# Minibinder design against a STAS domain-containing protein

The target is a STAS domain-containing protein from Actinomycetota.

Target sequence: MSCATPPPSPTRRRRPERPGDDHPHHMMTLTTAQRDGWHWVTVDGELHQDSAAQLQRRLDELARHGHTSVVLDLRPTAKLDFDALVALVLARTRLKREGGELLLRCPSTDVSKLLELTGLTDLLDVLDDCQPA

Starting binder sequence: QNSKEAEKLLEFLVKKLEFFMEQFKKIFKRDEDDDDERSEELKELKKEFQKFLKLMAELMEEFPDDYAEWFLKKFLR

Modelled complex:
């Protein structure tokens, strides 16, 4: 099926949005933008046990407010562990329950290898179509 | 049945996820090309994990949001 047209990478200048409330010991920052009906969530840093829970809560908040078309931009994601993979599967399940979609874009080579080794490319909608601007 | 049975099922799913996580961590720590027999075991582990995740995702869709939050707290602590 043709995928919904995700918005182009926005010219995201460091929007003065307050960073997360608490800093995990590895800095992970979630940045959100809205474009053409999609919520673009950028994950900058490492996704591990504590920060994956932070991401999960943000995605759940989006779903509760009816924002079920989400692009998770993994381009600046330095590391992603197994707990984060499970959290992404569960977040996808919630978004799909609300009639939405979770699209993963631009995973690094290491993250893509982890997804393939665990077999999750069949369960997560991964788009590897990023080109440098 | 009722919500008690749902909680037991969710705890079982958490235990299964912890099992798969431990198995993958062992394999990811080792070179993937050290042993052909281990390569076959990885292929089977991936298949079982994929089947399990599909089942889990279908079951979680049947649960109210309260149980999804409970599950995440149990698993991601």
């Amino acid at each position: 099926m043709s995928c919904a047209t995700p918005p182009p990478s926005p010219t995201r200048r460091r929007r003065p949005e307050r960073p997360g409330d608490d800093h995990p010991h590895h800095m992970m920052t979630l940045t959100t933008a809205q474009r053409d009906g999609w919520h673009w969530v950028t994950v900058d840093g490492e996704l591990h046990q504590d920060s994956a829970a932070q991401l999960q809560r943000r995605l759940d908040e989006l779903a509760r407010h009816g924002h079920t078309s989400v692009v998770l931009d993994l381009r600046p994601t330095a590391k992603l562990d197994f707990d984060a993979l499970v959290a992404l599967v569960l977040a996808r399940t919630r978004l799909k329950r609300e009639g939405g979609e979770l699209l993963l874009r631009c995973p690094s080579t290491d993250v893509s290898k982890l997804l393939e080794l665990t077999g999750l490319t069949d369960l997560l909608d991964v788009l590897d179509d990023c080109q440098p601007a | 049945q009722n919500s008690k049975e749902a909680e037991k099922l969710l705890e079982f799913l958490v235990k299964k996820l912890e099992f798969f996580m431990e198995q993958f961590k062992k394999i990811f720590k080792r070179d993937e090309d050290d042993d052909d027999e281990r390569s076959e075991e990885l292929k089977e582990l991936k298949k079982e994990f994929q089947k399990f995740l599909k089942l889990m995702a279908e079951l979680m869709e049947e649960f109210p949001d309260d149980y999804a939050e409970w599950f995440l707290k149990k698993f991601l602590r």

Every structure and binding outcome described here is a computational prediction, not a measurement.

## Phe24Tyr and Leu42Lys

Phe24Tyr with Leu42Lys leaves a weaker predicted binder, with no reliable placement on the target. In the starting design, Phe24 in helix 1 rests against target Phe82 and Thr118, and Leu42 in helix 2 meets target Leu117. A hydroxyl and a charge probably both suit this largely nonpolar patch poorly. The starting sequence remains the working design.

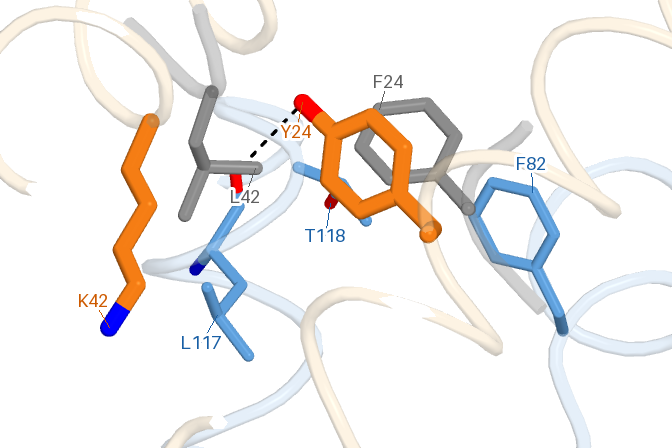
Phe24Tyr and Leu42Lys near target Phe82, Leu117 and Thr118, with old side chains gray, new ones orange and target residues blue. Only one of the repeated predictions is pictured each time, with dashes for its possible hydrogen bonds; the description keeps to bonds found in a majority of the models.

## Phe20Tyr and Asp65Trp

Introduce Phe20Tyr and Asp65Trp, and predicted binding declines, leaving the pose uncertain. Binder Phe20 only grazes target Phe82, but Asp65 in helix 3 forms salt bridges with target Arg94 and Arg97. Tryptophan removes an unfavorable pairing with target Glu98, yet cannot replace those bridges, which may be the greater loss. Neither mutation is kept.

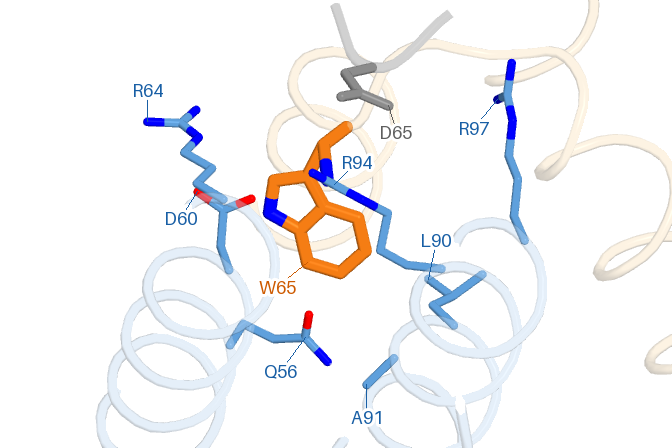
Asp65Trp with target residues including Asp60, Arg94 and Arg97.

## Phe24Leu and Phe75Leu

Predicted binding after Phe24Leu and Phe75Leu: reduced, with no dependable pose. Both mutations preserve hydrophobic character but remove a ring, one lying against target Phe82 and Thr118, the other reaching from helix 3 to target Val86. Lost packing is plausible, though the pair cannot show which ring matters. The working design stands.

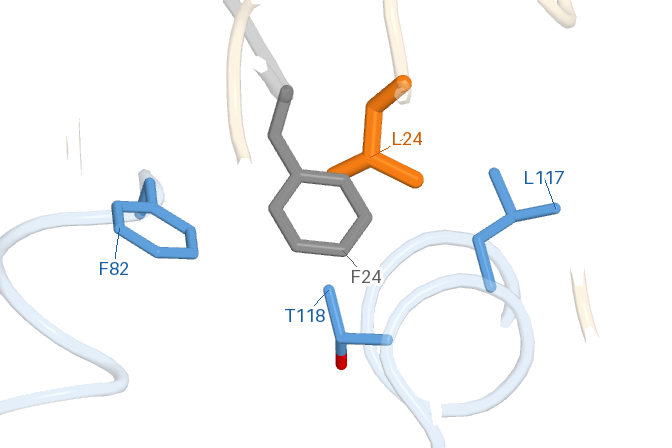
Phe24Leu beside target Phe82, Leu117 and Thr118.

## Leu72Ala and Leu76Lys

Should Leu72Ala and Leu76Lys be made, recognition of the target is expected to deteriorate, and the model cannot settle on a complex. In binder helix 3, Leu72 contacts target Gln56 and Leu90, while Leu76 contacts target Ala53 and Asp83. Alanine may leave a gap over Leu90, and any attraction between lysine and Asp83 appears insufficient. Both are dropped.

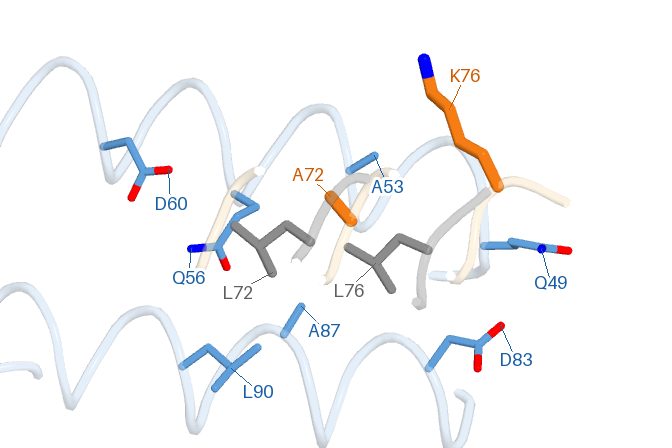
Leu72Ala and Leu76Lys laid onto the earlier pose, near target Ala53, Gln56, Asp83 and Leu90.

## Glu69Gln and Leu76Ala

Glu69Gln with Leu76Ala yields a stronger predicted binder. Binder Glu69 has no consistent partner, whereas Gln69 lies against target Arg57 and hydrogen-bonds to it. Ala76 gives up the leucine's contacts with target Ala53 and Asp83 and meets target Gln49.

Elsewhere, binder Met60 gains contact with target Leu90, binder Glu61 with target Arg94, and binder Leu72 with target Ala87. A neutral amide and a smaller side chain may together let helix 3 seat more closely. This becomes the working design.

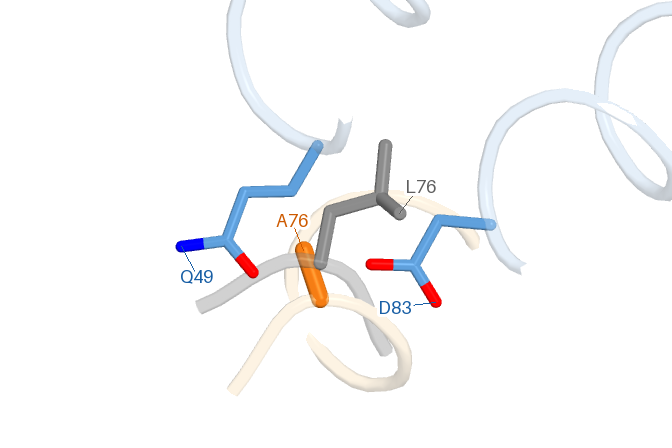
Leu76Ala near target Gln49 and Asp83, with the old binder laid onto the new pose.

## Met21Phe and Ala76Asn

Introduce Met21Phe and Ala76Asn, and predicted binding hardly shifts. In helix 1, Phe21 keeps methionine's contact with target Phe82 and adds target Val86. Asn76 still touches target Gln49 and adds a hydrogen bond to target Asp83. Binder Lys25 also reaches target Phe82 as binder Phe49 loses it. The added contacts bring no net benefit, so the working design is unchanged.

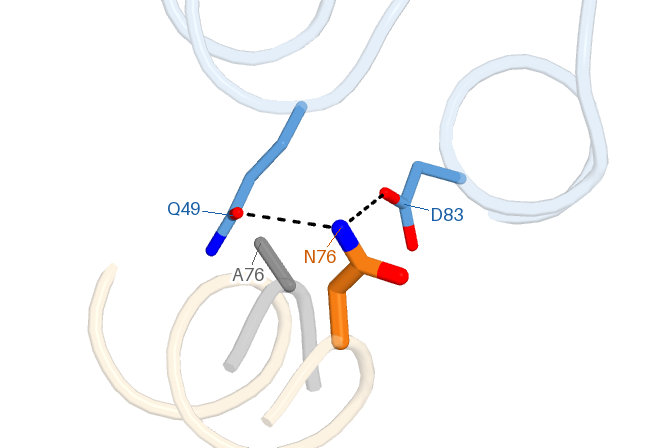
Ala76Asn beside target Gln49 and Asp83.

## Phe24Pro and Phe28Tyr

Predicted binding after Phe24Pro and Phe28Tyr: sharply reduced, with no trustworthy pose. Binder Phe24 now spans target Phe82, Leu117 and Thr118, and binder Phe28 adjoins target Leu117. Proline removes the first ring and probably distorts helix 1, since it lacks a backbone hydrogen-bond donor. Tyrosine adds polarity beside a leucine. The pair is discarded.

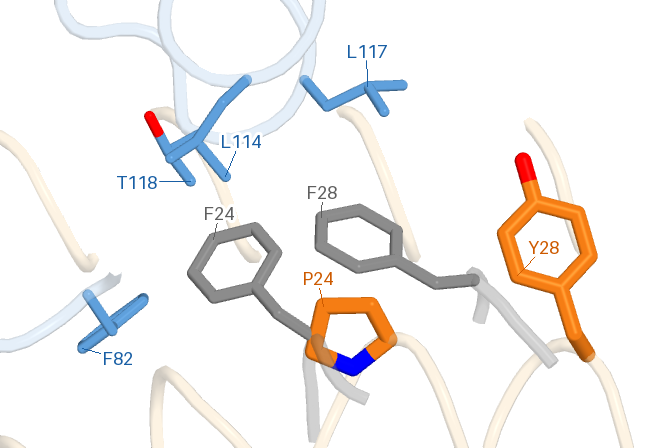
Phe24Pro and Phe28Tyr laid onto the earlier pose, near target Phe82, Leu114, Leu117 and Thr118.

## Phe24Leu and Lys46Arg

Should Phe24Leu and Lys46Arg be made, predicted recognition deteriorates severely and the placement becomes unreliable. Binder Lys46 in helix 2 runs along target Leu117, Thr118 and Gly119 and hydrogen-bonds to the backbone of target Glu116. Arginine keeps the charge, but its broader tip may not fit. Position 24 also loses its ring, and every replacement there accompanies a decline, though always with a second mutation. Neither is retained.

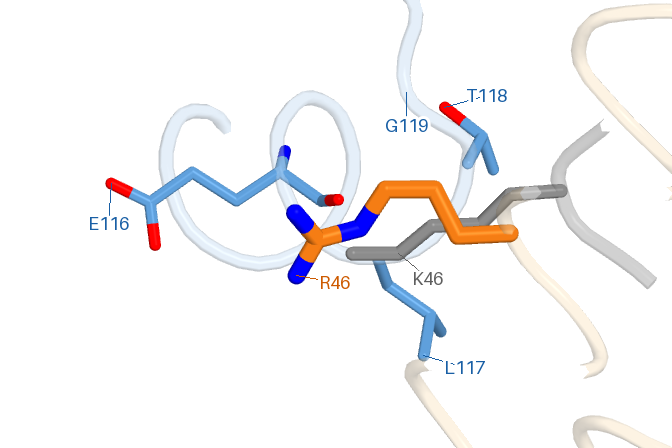
Lys46Arg beside target Glu116, Leu117, Thr118 and Gly119.

## Leu53Tyr

Leu53Tyr leaves a much weaker predicted binder, lacking a credible pose. Binder Leu53 sits midway along helix 2 against target Val89 and Leu120. As a lone mutation, this points directly at the position: the site seems to need a compact nonpolar side chain, and tyrosine is both larger and polar at its tip. Leucine stays.

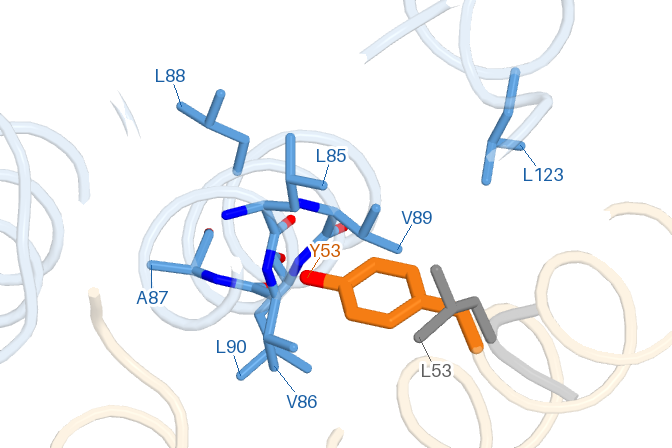
Leu53Tyr laid onto the earlier pose, with target residues including Val86, Val89, Leu90 and Leu123.

## Ala76Asn

Introduce Ala76Asn alone, and predicted binding declines, with the complex poorly defined. Binder Ala76 simply touches target Gln49, and the hydrogen bond that asparagine makes to target Asp83 alongside Met21Phe cannot be confirmed here. Since that pair comes out level, Phe21 probably offsets a cost from Asn76. The contacts do not explain that cost. Alanine stays.

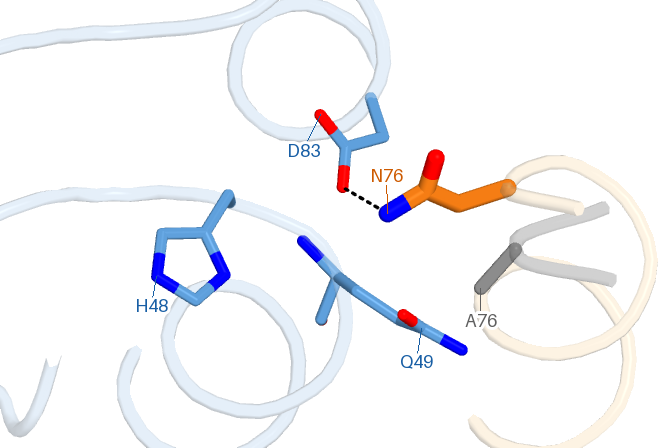
Ala76Asn near target His48, Gln49 and Asp83.

## Leu53Lys and Phe75Met

Predicted binding after Leu53Lys and Phe75Met: greatly reduced, with no dependable placement. Lysine brings a charge to the position facing target Val89 and Leu120, while methionine replaces a ring that contacts target Phe82, Asp83 and Val86. Burying the charge is the likelier problem, given that position 53 also rejects tyrosine, but the effects are not separated. Both are dropped.

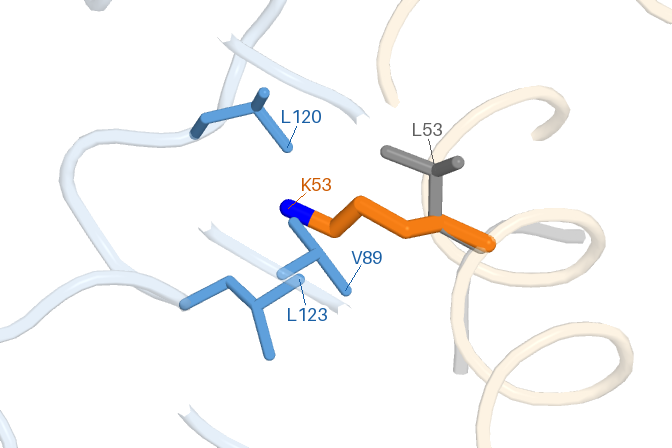
Leu53Lys laid onto the earlier pose, near target Val89, Leu120 and Leu123.

## Met56Ala

Should Met56Ala be made, recognition is expected to deteriorate greatly, leaving the pose unresolved. Binder Met56 extends from helix 2 to target Val86 and Leu90. Alanine suits a helix but has little reach, so the loss probably reflects unfilled space over these hydrophobic residues. Methionine stays.

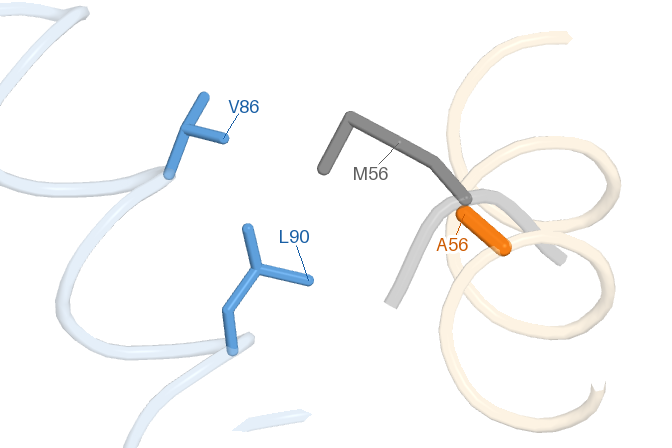
Met56Ala facing target Val86 and Leu90.

## Met56Val and Glu62Asp

Met56Val with Glu62Asp gives a weaker predicted binder that cannot be placed with confidence. Valine is hydrophobic, but shorter than methionine and less suited to a helix, so it may also fall short of target Val86 and Leu90. Binder Glu62 only brushes target Arg97, and aspartate preserves its charge. Position 56 is the likelier cause, and the working design stands.

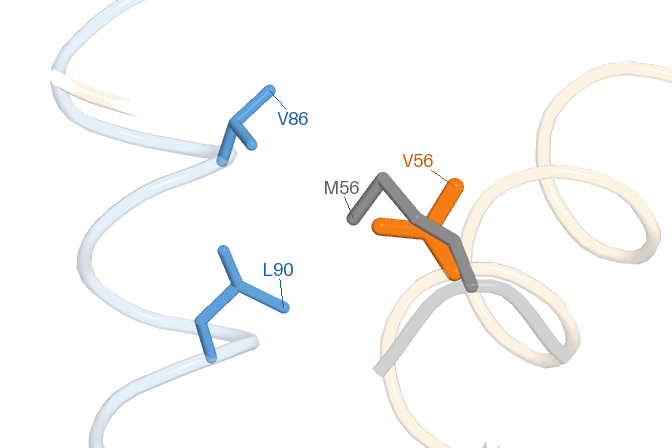
Met56Val facing target Val86 and Leu90.

## Met21Phe and Phe75Leu

Introduce Met21Phe and Phe75Leu, and predicted binding improves greatly. Binder Phe21 again covers both target Phe82 and Val86. Leu75 keeps target Asp83 and Val86 but relinquishes target Phe82, which also gains binder Lys25 and loses binder Phe49. Binder Gln69 adds a hydrogen bond to target Gln56.

The mutations may be complementary, with a ring arriving from helix 1 as helix 3 makes room. The earlier decline with Phe75Leu comes in a design with Met21 and without Phe24, so context probably matters. This becomes the working design.

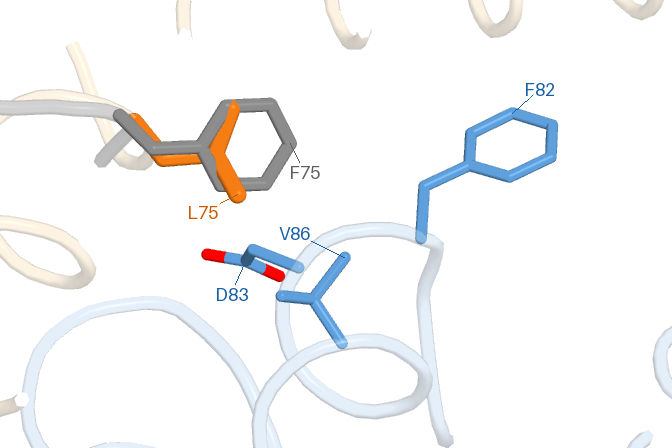
Phe75Leu beside target Phe82, Asp83 and Val86.

## Glu18Lys

Predicted binding after Glu18Lys: improved. Neither side chain at this helix 1 position contacts the target consistently, and the only gain is a distant one, between binder Glu61 and target Thr93. The contacts do not account for the result, although reversing the charge could alter long-range electrostatics or interactions within the binder. Lys18 joins the working design.

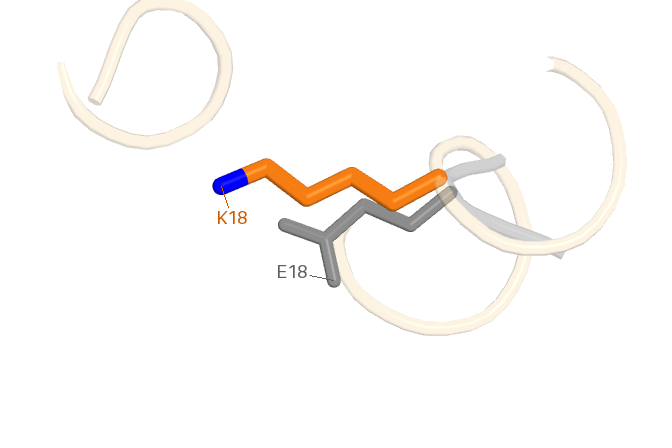
Glu18Lys, with no target residue close enough to be drawn.

## Leu17Lys and Leu42Ile

Should Leu17Lys and Leu42Ile be made, predicted recognition deteriorates markedly. In helix 1, Lys17 trades leucine's contact with target Val86 for a salt bridge to target Asp83. Ile42 loses what was only a faint contact with target Leu117.

Binder Phe49 and Leu53 pick up target Phe82 and Val86, respectively. However, binder Phe21 leaves target Val86, binder Lys25 leaves target Phe82, and the salt bridge from binder Glu58 to target Arg97 disappears. The new ion pair seems not to repay the disturbed packing. Neither mutation is kept.

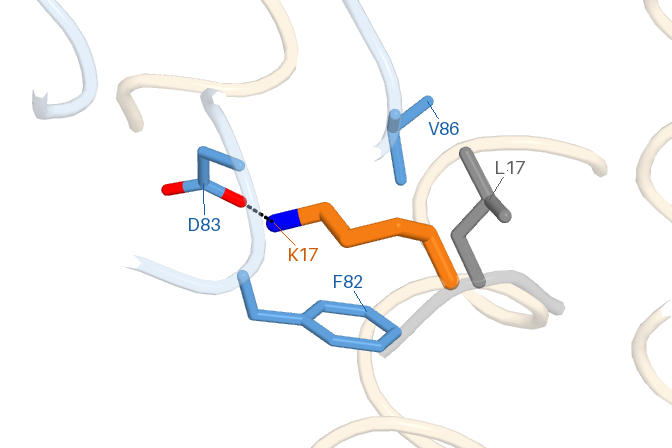
Leu17Lys near target Phe82, Asp83 and Val86.

## Ala68Tyr

Ala68Tyr leaves a far weaker predicted binder. In helix 3, Ala68 only skims target Gln56 and Leu90, whereas tyrosine presses against both, reaches target Arg94 and hydrogen-bonds to Gln56. Binder Leu53 also gains target Leu123. But binder Gln69 loses its contact with target Ala53 and its hydrogen bonds to that residue's backbone and to target Gln56. The ring probably displaces its neighbor from a more valuable arrangement. Alanine stays.

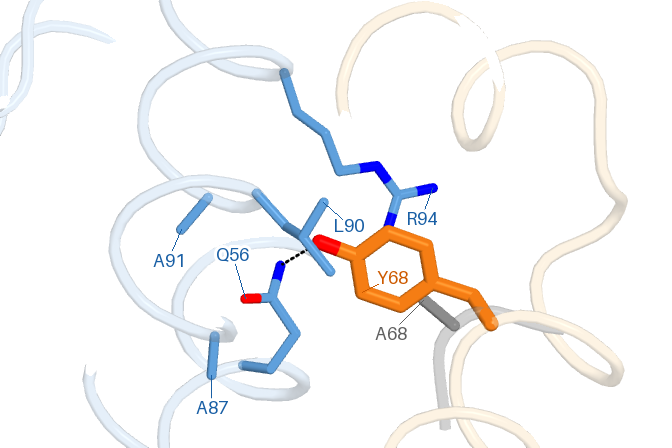
Ala68Tyr among target Gln56, Ala87, Leu90, Ala91 and Arg94.

## The final design and what the predictions favor

The best design carries Glu18Lys, Met21Phe, Glu69Gln, Phe75Leu and Leu76Ala. It is predicted to bind far better than the starting sequence, with a confidently modelled interface.

Final binder sequence: QNSKEAEKLLEFLVKKLKFFFEQFKKIFKRDEDDDDERSEELKELKKEFQKFLKLMAELMEEFPDDYAQWFLKKLAR

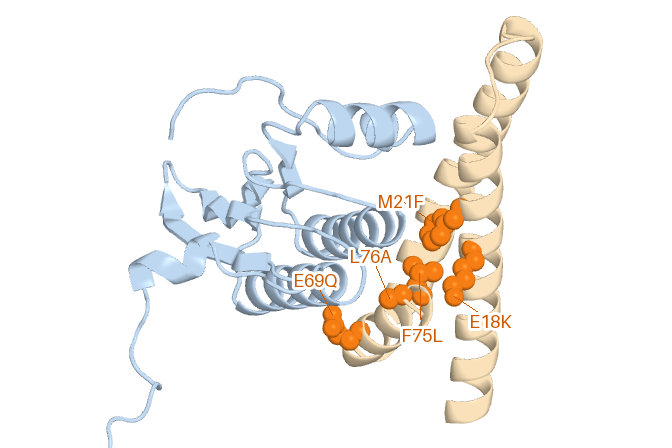
The final complex, with the target pale blue, the binder pale orange and side chains that differ from the start shown as orange spheres.

The predictions favor close hydrophobic coverage of target Phe82, Val86, Val89, Leu90, Leu117 and Leu120. Binder helix 1 supplies phenylalanines at 21, 24 and 28, with Leu17 beside them. Helix 2 supplies Phe49, a compact leucine at 53 and a long methionine at 56, the last two supported by single mutations. Helix 3 adds Leu72 and, in the company of Phe21, Leu75.

Around this core, the models favor specific polar partners. Binder Lys46 and Gln50 bond to the backbone of target Glu116 and Gly119, respectively. Binder Glu58, Glu61 and Asp65 offer acidic groups to target Arg94 and Arg97, and binder Gln69 bonds to target Ala53, Gln56 and Arg57. Alanine is preferred at binder positions 68 and 76, and lysine over glutamate at 18.

The predictions argue against charges or hydroxyls in the hydrophobic core, replacing binder Phe24, shortening binder Met56 and adding bulk beside binder Gln69. A new hydrogen bond or salt bridge is unlikely to help if it displaces the contacts around it.